The target is an N-acetyltransferase.

Target sequence: MTIQYLEGKHRFYVPGLAGEPDVAEVTFQREGDNIGIIDHIYVNPNYRGQGIAEHLFELAVEKLKQEGRKIIPVCSYAKVQFERKTHLQHLLVKE

Starting nanobody, numbered sequentially along its chain: EVQLVESGGGLVQPGGSLRLSCAASGFDFFYTYMSWVRQAPGKGLEWIGRILPLGSTKYNPSLKSLVTISRDNSKNTLYLQMNSLRAEDTATYYCAKVYSYREDLDPLAQIDYWGQGTTVTVSS

The predicted pose of the binder on its target:
Amino acid sequence: MTIQYLEGKHRFYVPGLAGEPDVAEVTFQREGDNIGIIDHIYVNPNYRGQGIAEHLFELAVEKLKQEGRKIIPVCSYAKVQFERKTHLQHLLVKE
Amino acid sequence: EVQLVESGGGLVQPGGSLRLSCAASGFDFFYTYMSWVRQAPGKGLEWIGRILPLGSTKYNPSLKSLVTISRDNSKNTLYLQMNSLRAEDTATYYCAKVYSYREDLDPLAQIDYWGQGTTVTVSS
Repeated sequence: MTIQYLEGKHRFYVPGLAGEPDVAEVTFQREGDNIGIIDHIYVNPNYRGQGIAEHLFELAVEKLKQEGRKIIPVCSYAKVQFERKTHLQHLLVKE
Repeated sequence: EVQLVESGGGLVQPGGSLRLSCAASGFDFFYTYMSWVRQAPGKGLEWIGRILPLGSTKYNPSLKSLVTISRDNSKNTLYLQMNSLRAEDTATYYCAKVYSYREDLDPLAQIDYWGQGTTVTVSS
């Protein structure tokens, strides 16, 4: 099965087959000119264990970084990823 | 462990103003979208709006001229300012924690914790 990642305005996603729901997505918001917020990650349970959530997270981070944005992780997956990946912590908005 | 405690409700005359507060604990308030929701007696839930971590807001279009949502991250507190109140604004007002956000989904379906509510009565 080939995993195809597509870009939307506020997300990256893996589409389902025709007429079926998307398999996975990451969504993000932009706050002002300088901040991105990663606020939702979903992966269909039947596709778990294939690295899809991690790849979606990486796509969102790279997009927001290319826009010059610091990042607020709102969803639990994104929070854990920033805790684990010390090389990304320079992008993290601190309270 | 998540707690949301609303306050500031009460009786107010038509045309009056009221500010509601919601004290939040048990989660990382700064990294969390927050929402206000109301329920008039005998009616369904009505989403009022939501606020992002740094203060950007989005409102129910039918209410946006009446309400202002704000937050004080240093006090872990969410606020709802209501102005020009009418009898139809009589409701229980709930503070809500948003666990994940998709703008194209029902905003009520994205709430994982609710406060107990505070009652606002607009009456002569």

Every structure and binding outcome here is a computational prediction, and none comes from an experiment.

## Mutant 1: Ser56 and Tyr101

The binder's Ser56 hydrogen-bonds to target Glu31, and its Tyr101 pairs backbone to backbone with target Asp39. Do p.Ser56Arg and p.Tyr101Thr strengthen the binder's hold?

No, predicted binding gets weaker, and the starting sequence remains the working design. No reliable bound structure emerges, so we can only suppose that arginine, despite its favorable charge, fits poorly in serine's place.

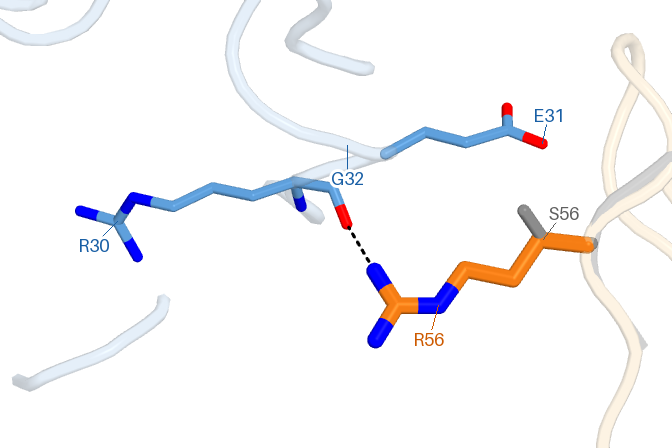
Here p.Ser56Arg appears beside target Arg30, Glu31 and Gly32, with the old side chain gray, the new one orange and target residues blue. The close-ups each come from a single predicted structure, whose polar contacts are dashed; the text follows the consensus of the predictions, so the two can differ.

## Mutant 2: Pro53 and Ser56

The binder's Pro53 rests against target Ile72, and its Ser56 against target Glu31. Would you call p.Pro53Gly with p.Ser56Tyr affinity-enhancing, affinity-reducing or neutral?

Strongly affinity-reducing, by prediction. The binder's placement becomes uncertain; glycine may loosen the CDR2 loop while tyrosine crowds it.

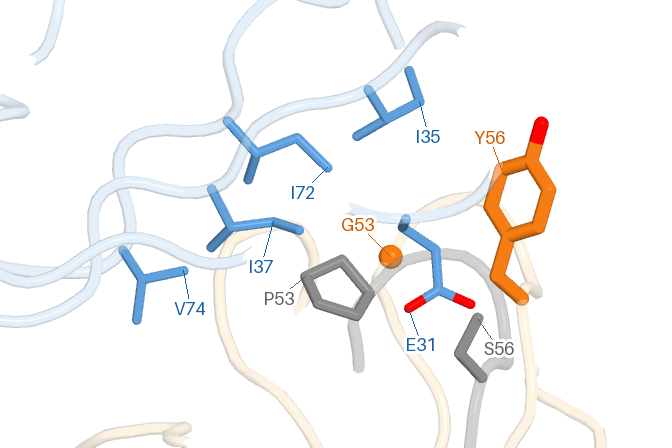
Mutations p.Pro53Gly and p.Ser56Tyr, with target Glu31, Ile37 and Ile72.

## Mutant 3: Asp28 and Leu54

The binder's Asp28 has no lasting contact, but its Leu54 nestles against target Glu31, Ile35 and Ile72. Are p.Asp28Asn and p.Leu54Asn likely to reinforce the interaction?

No, they are predicted to undermine it badly. The new contacts cannot be read, but a polar amide probably substitutes poorly for leucine beside two isoleucines.

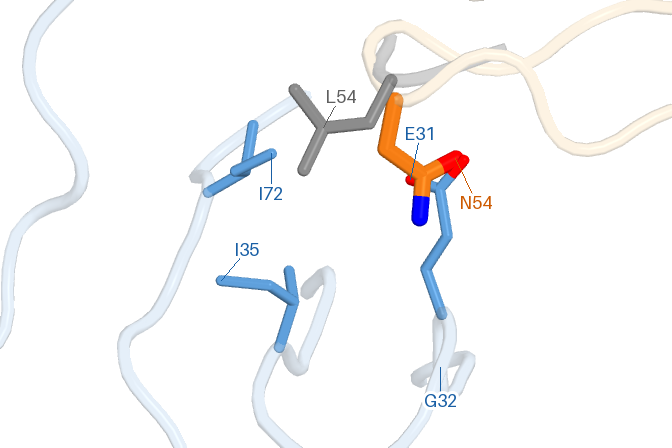
Mutation p.Leu54Asn, overlaid on the earlier pose, with target Glu31, Ile35 and Ile72.

## Mutant 4: Tyr33 and Arg102

The binder's Tyr33 touches target Ile37 and Val74 and hydrogen-bonds to Asp39; its Arg102 forms a salt bridge with target Glu25. Do p.Tyr33Thr and p.Arg102Asn undermine what the working design does well?

Yes, computed binding falls sharply, with no dependable docking. Asparagine cannot form the salt bridge, and threonine may be too short to cover the hydrophobic surface.

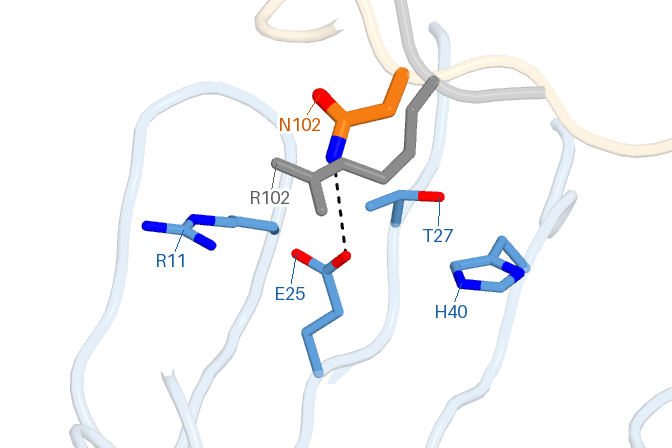
Mutation p.Arg102Asn, with target Arg11, Glu25, Thr27 and His40.

## Mutant 5: Tyr33 and Arg102 again

Say we put p.Tyr33Asp and p.Arg102Ser at those same positions, facing target Asp39 and Glu25. Gain, loss or no real change?

A large predicted loss. The geometry is unresolved, but placing one acid near another while removing a salt bridge is a plausible cause.

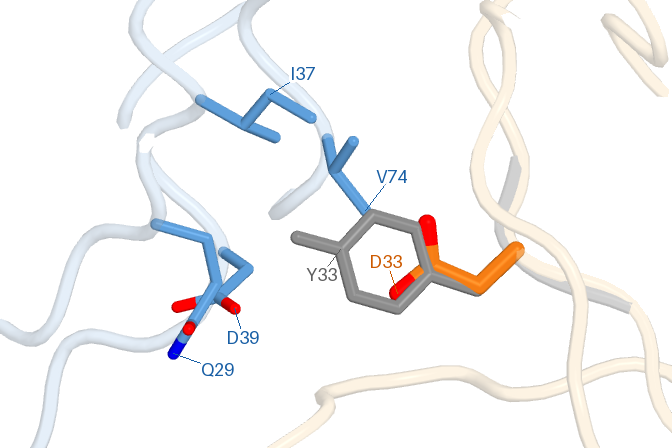
Mutation p.Tyr33Asp, overlaid on the earlier pose, with target Ile37, Asp39 and Val74.

## Mutant 6: Thr32 and Ser56

The binder's Thr32 makes no consistent contact, while its Ser56 bonds to target Glu31 through both backbone and side chain. Do p.Thr32Ser and p.Ser56Gly tighten the grip?

No, predicted binding stays roughly where it was, and neither mutation is kept. Ser32 finds no steady partner, and Gly56 retains the backbone bond, suggesting that the hydroxyl at 56 is dispensable here.

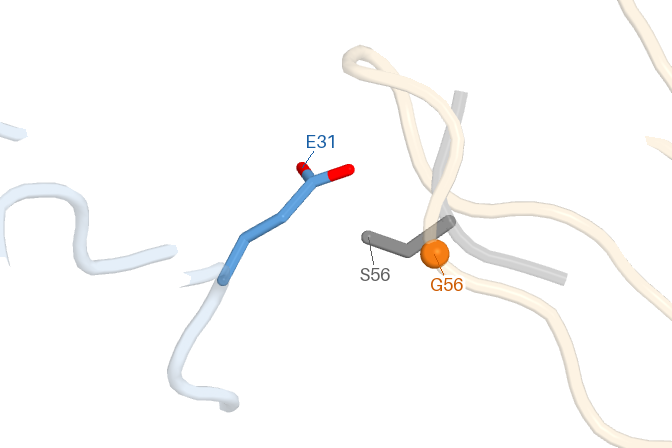
Mutation p.Ser56Gly, with target Glu31.

## Mutant 7: Leu54 and Ser100

The binder's Leu54 covers target Ile35 and Ile72; its Ser100 hydrogen-bonds to target His40 and the Asp39 backbone. How would you classify p.Leu54Ser with p.Ser100Gly: enhancing, reducing or neutral?

Predicted affinity is greatly reduced, and no clear binding mode remains. As in mutant 3, a polar residue at 54 probably sacrifices hydrophobic packing, though glycine's share is not isolated.

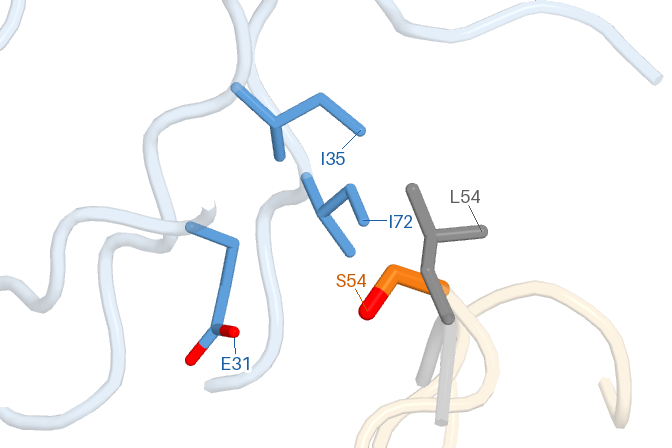
Mutation p.Leu54Ser, with target Glu31, Ile35 and Ile72.

## Mutant 8: Phe30 and Pro53

The binder's Phe30 lies against target Ile72, Val93 and Glu95, and its Pro53 shares that isoleucine. Should p.Phe30Ile and p.Pro53Ala reinforce the interaction?

No, expect it to be severely undermined. The modelled complex is too uncertain to inspect, but two smaller side chains may leave target Ile72 poorly covered.

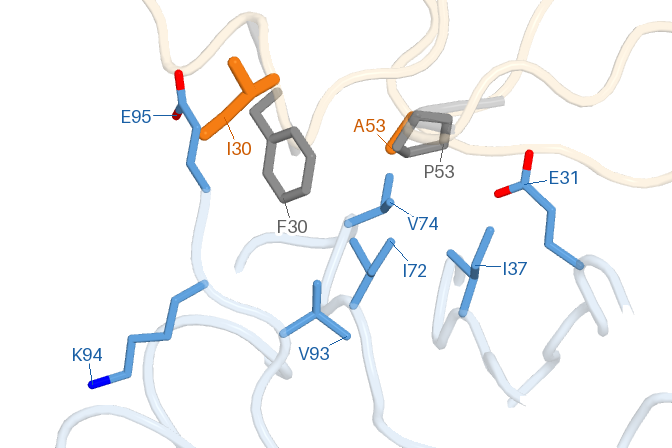
Mutations p.Phe30Ile and p.Pro53Ala, overlaid on the earlier pose, with target Ile72, Val93 and Glu95.

## Mutant 9: Tyr31 and Gly55

The binder's Tyr31 contacts target Ile72, Pro73 and Lys79 and bonds to the Val93 backbone; its Gly55 backbone bonds to target Glu31. Do p.Tyr31Gln and p.Gly55Leu undercut the working design?

Yes, predicted binding is far weaker, without a settled orientation. Glutamine lacks the ring's broad surface, and leucine may strain a turn suited to glycine.

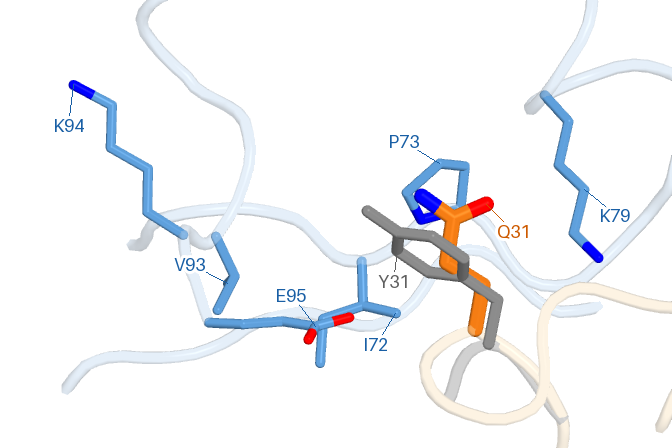
Mutation p.Tyr31Gln, with target Ile72, Pro73, Lys79 and Val93.

## Mutant 10: Tyr33 and Pro53

Recall that the binder's Tyr33 spans target Ile37, Asp39 and Val74, while its Pro53 meets target Ile72. Suppose we introduce p.Tyr33Leu and p.Pro53Asn. Gain, loss or neither?

A predicted gain, and this becomes the working design. Leu33 touches target Asp39 without tyrosine's hydrogen bond, and Asn53 still meets target Ile72. In CDR3, Tyr99 now reaches target His40, and Tyr101 gains a backbone bond to target Asp39. Meanwhile, the binder's Phe30 and Tyr31 let go of target Val93, and its Ser56 loses the side-chain bond to target Glu31. The loops may settle more comfortably, but this trade of contacts does not clearly explain the gain, and neither mutation can take sole credit.

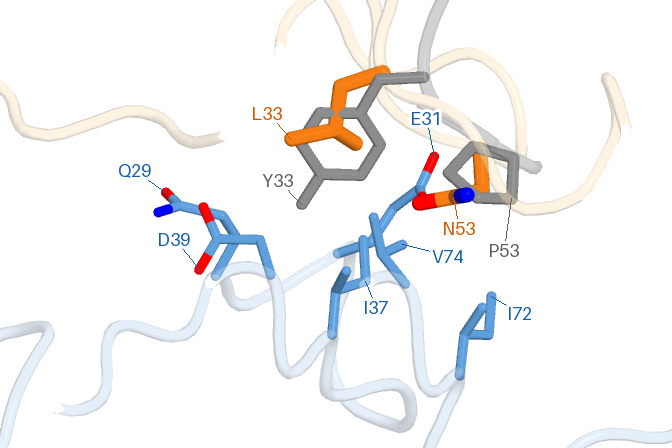
Mutations p.Tyr33Leu and p.Pro53Asn, with target Ile37, Asp39, Ile72 and Val74.

## Mutant 11: Asn53 and Ser56

The binder's Asn53 now sits on target Ile72, and its Ser56 on target Glu31. Do p.Asn53Pro and p.Ser56Gly strengthen the hold?

No, modelled binding weakens. Pro53 touches target Ile37 and Ile72, while Gly56 keeps only the backbone bond. Since glycine is tolerated in mutant 6, suspicion falls on proline, although its contacts show no obvious defect.

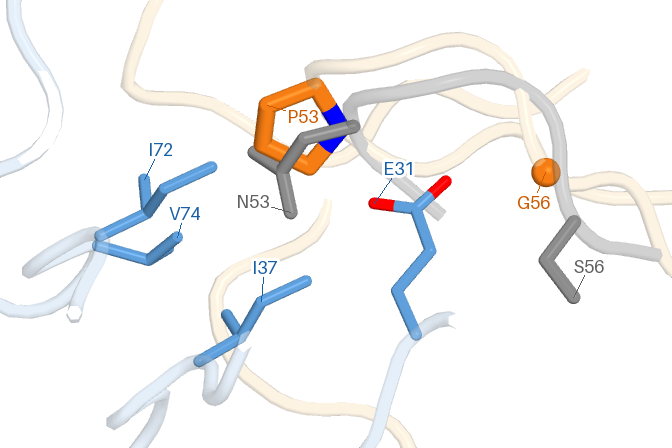
Mutations p.Asn53Pro and p.Ser56Gly, with target Glu31, Ile37 and Ile72.

## Mutant 12: Ser100 and Arg102

The binder's Ser100 leans on target His40; its Arg102 pairs with target Glu25 and touches Thr27 and the like-charged Arg11. Is p.Ser100Asn with p.Arg102Tyr affinity-enhancing, affinity-reducing or neutral?

Heavily affinity-reducing, as computed. Tyr102 hydrogen-bonds to target Thr27 and His40, Asn100 only grazes the surface, and the binder shifts. Its Arg50 gains a salt bridge to target Glu31, but its Phe30 and Tyr31 leave target Ile72. The new contacts apparently cannot repay the loss of aromatic packing and the original salt bridge.

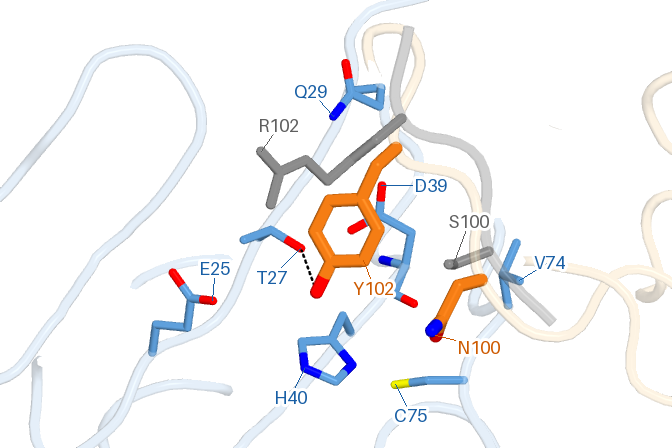
Mutations p.Ser100Asn and p.Arg102Tyr, with the old binder overlaid on the new pose, near target Glu25, Thr27 and His40.

## Mutant 13: Thr32 and Ser100

The binder's Thr32 still lacks a steady partner, and its Ser100 contacts target His40. Are p.Thr32Ser and p.Ser100Gly likely to reinforce the interaction?

Yes, it is predicted to be reinforced, and both join the working design. Ser32 merely brushes target Val74, as Gly100 does target Asp39 and His40. Elsewhere, the binder's Phe30 regains target Val93, its Leu33 reaches target Val74, and its Asn53 backbone bonds to target Glu31. Smaller residues may let their neighbors seat better. Both mutations appear in earlier mutants without a gain, so context seems to matter.

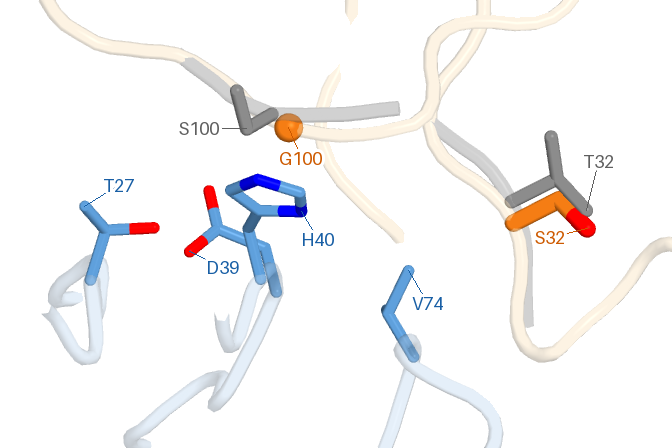
Mutations p.Thr32Ser and p.Ser100Gly, with target Asp39, His40 and Val74.

## Mutant 14: Tyr99 and Gly100

The binder's Tyr99 rests on target His40, which its Gly100 skims. Do p.Tyr99Gln and p.Gly100Leu undermine this arrangement?

Yes, predicted binding drops steeply, leaving no trustworthy structure. Glutamine gives up an aromatic contact, and leucine may be too bulky at 100, as asparagine may be in mutant 12.

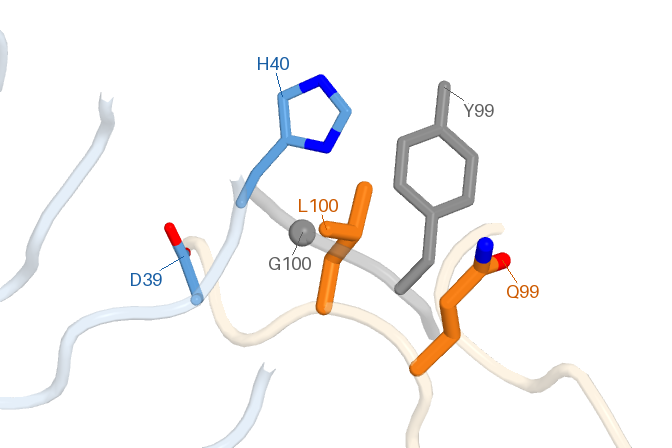
Mutations p.Tyr99Gln and p.Gly100Leu, with target Asp39 and His40.

## Mutant 15: Asn53 and Ser56 again

The binder's Asn53 and Ser56 both hydrogen-bond to target Glu31. Say we make p.Asn53Pro and p.Ser56Tyr. Does binding gain, lose or hold level?

It loses a great deal in the prediction. Pro53 keeps contact with target Ile37 and Ile72 but has no backbone NH to donate. Tyr56 lies against target Glu31 and Gly32, retaining the backbone bond but not the side-chain one. Poorer bonding around that glutamate is a likely cause.

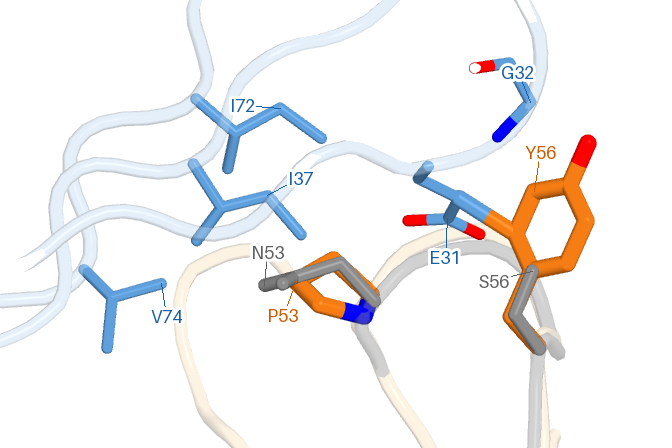
Mutations p.Asn53Pro and p.Ser56Tyr, with target Glu31, Gly32, Ile37 and Ile72.

## Mutant 16: Ser32 and Leu54

The binder's Ser32 grazes target Val74, while its Leu54 fits against target Ile35 and Ile72. Do p.Ser32Thr and p.Leu54Thr make the binder hold on more firmly?

No, computed binding is much weaker, and the fit is undetermined. Restoring Thr32 may contribute, but asparagine, serine and threonine at 54 all accompany large losses, pointing to a need for leucine's hydrophobic bulk.

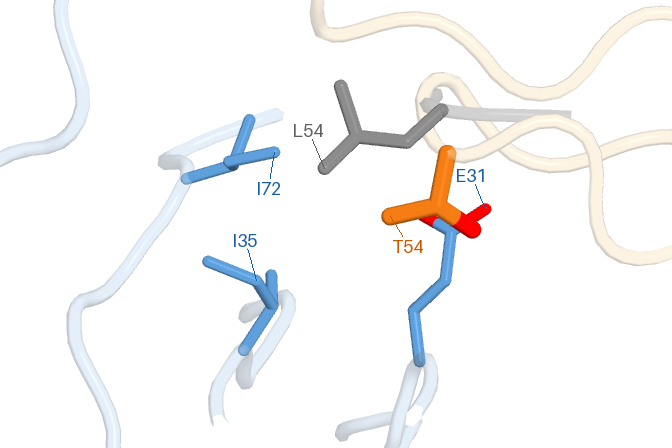
Mutation p.Leu54Thr, overlaid on the earlier pose, with target Glu31, Ile35 and Ile72.

## Mutant 17: Leu52 and Tyr101

The binder's Leu52 contacts target Gln29, Glu31 and Ile37; its Tyr101 backbone bonds to target Gln29 and Asp39. Where does p.Leu52Thr with p.Tyr101Asp belong: enhancing, reducing or neutral?

Reducing, with far lower predicted affinity and no convincing complex. Threonine probably covers less surface, and aspartate may be repelled by target Asp39.

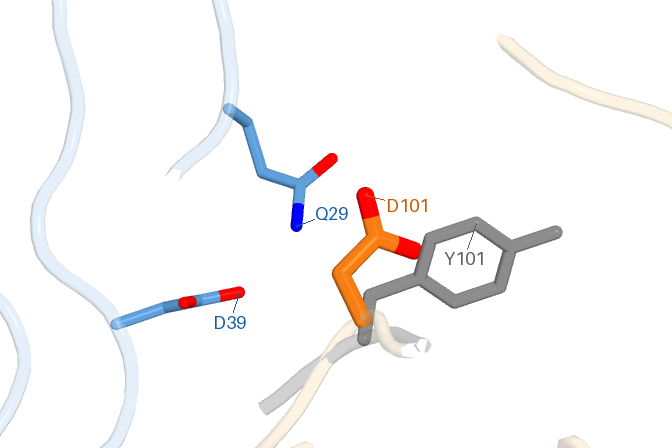
Mutation p.Tyr101Asp, overlaid on the earlier pose, with target Gln29 and Asp39.

## Mutant 18: Leu52 and Ser56

The binder's Leu52 and Ser56 both press against target Glu31. Would p.Leu52Ile and p.Ser56Ile reinforce the interaction?

No, the prediction has it greatly undermined. Without a reliable placement, we can only infer that branching close to the backbone fits badly at one or both positions.

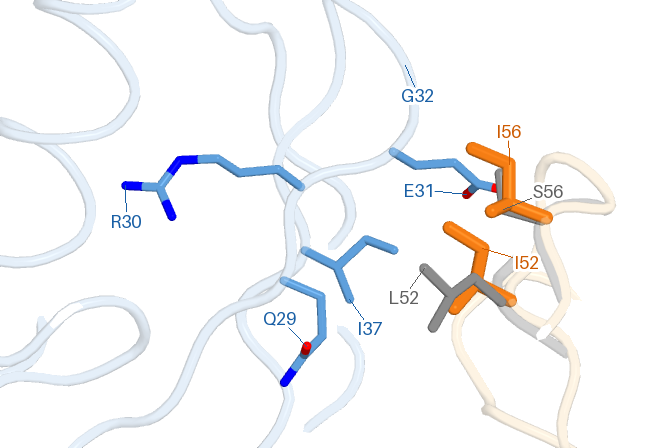
Mutations p.Leu52Ile and p.Ser56Ile, overlaid on the earlier pose, with target Gln29, Glu31 and Ile37.

## Mutant 19: Leu52 and Tyr99

The binder's Leu52 sits by target Gln29, Glu31 and Ile37, and its Tyr99 by target His40. Do p.Leu52Tyr and p.Tyr99Ala erode the working design's strengths?

Yes, expected binding is far poorer, and the contacts are unclear. Tyrosine may overfill leucine's space, while alanine is probably too short to reach the histidine.

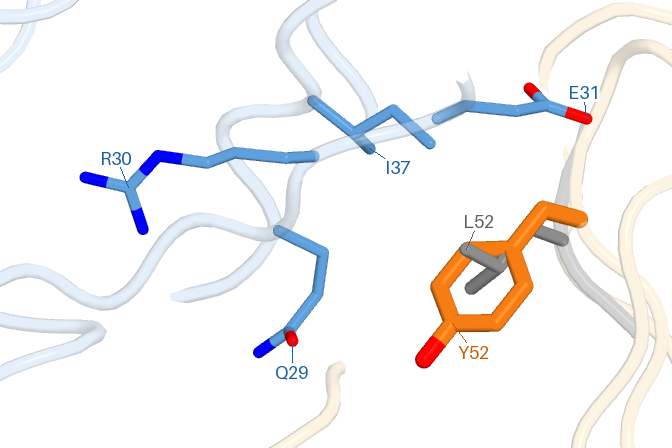
Mutation p.Leu52Tyr, with target Gln29, Glu31 and Ile37.

## What does this target want?

The best design is mutant 13, carrying p.Thr32Ser, p.Tyr33Leu, p.Pro53Asn and p.Ser100Gly. It is predicted to bind far better than the start, with a confidently modelled interface.

Final sequence: EVQLVESGGGLVQPGGSLRLSCAASGFDFFYSLMSWVRQAPGKGLEWIGRILNLGSTKYNPSLKSLVTISRDNSKNTLYLQMNSLRAEDTATYYCAKVYGYREDLDPLAQIDYWGQGTTVTVSS

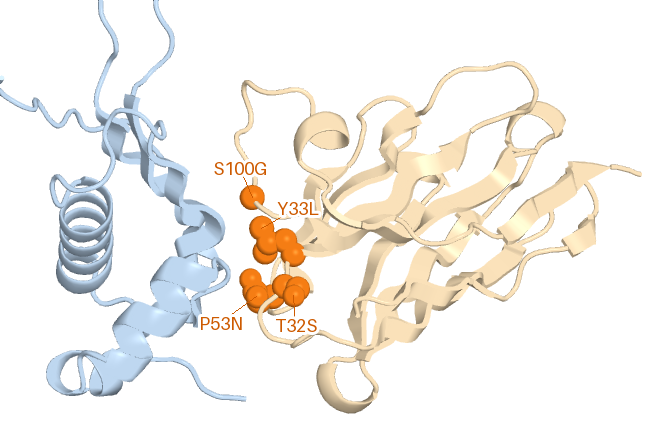
The whole final complex, with the target pale blue, the binder pale orange and side chains that differ from the start as orange spheres.

Because the mutations come in pairs, each position's preference is an inference. The predictions favor hydrophobic cover for the target's strands: aromatic Phe30 and Tyr31 around target Ile72, Leu52 on target Ile37, Leu54 on target Ile35 and Ile72, and Leu33 beside target Asp39 and Val74.

They also favor a CDR2 whose backbone, from 53 to 56, hydrogen-bonds to target Glu31, with asparagine at 53, glycine at 55 and a small residue at 56. In CDR3, they favor Tyr99 against target His40, the Tyr101 backbone bonded to target Gln29 and Asp39, and a positive Arg102 opposite target Glu25. Small residues at binder positions 32 and 100 seem to give these contacts room.

The changes to avoid in the binder, on these predictions, are polar residues at 54, a return to proline at 53, bulk at 55, 56 or 100, acids facing target Asp39, and replacement of Leu52, Arg102 or the rings at 30, 31, 99 and 101.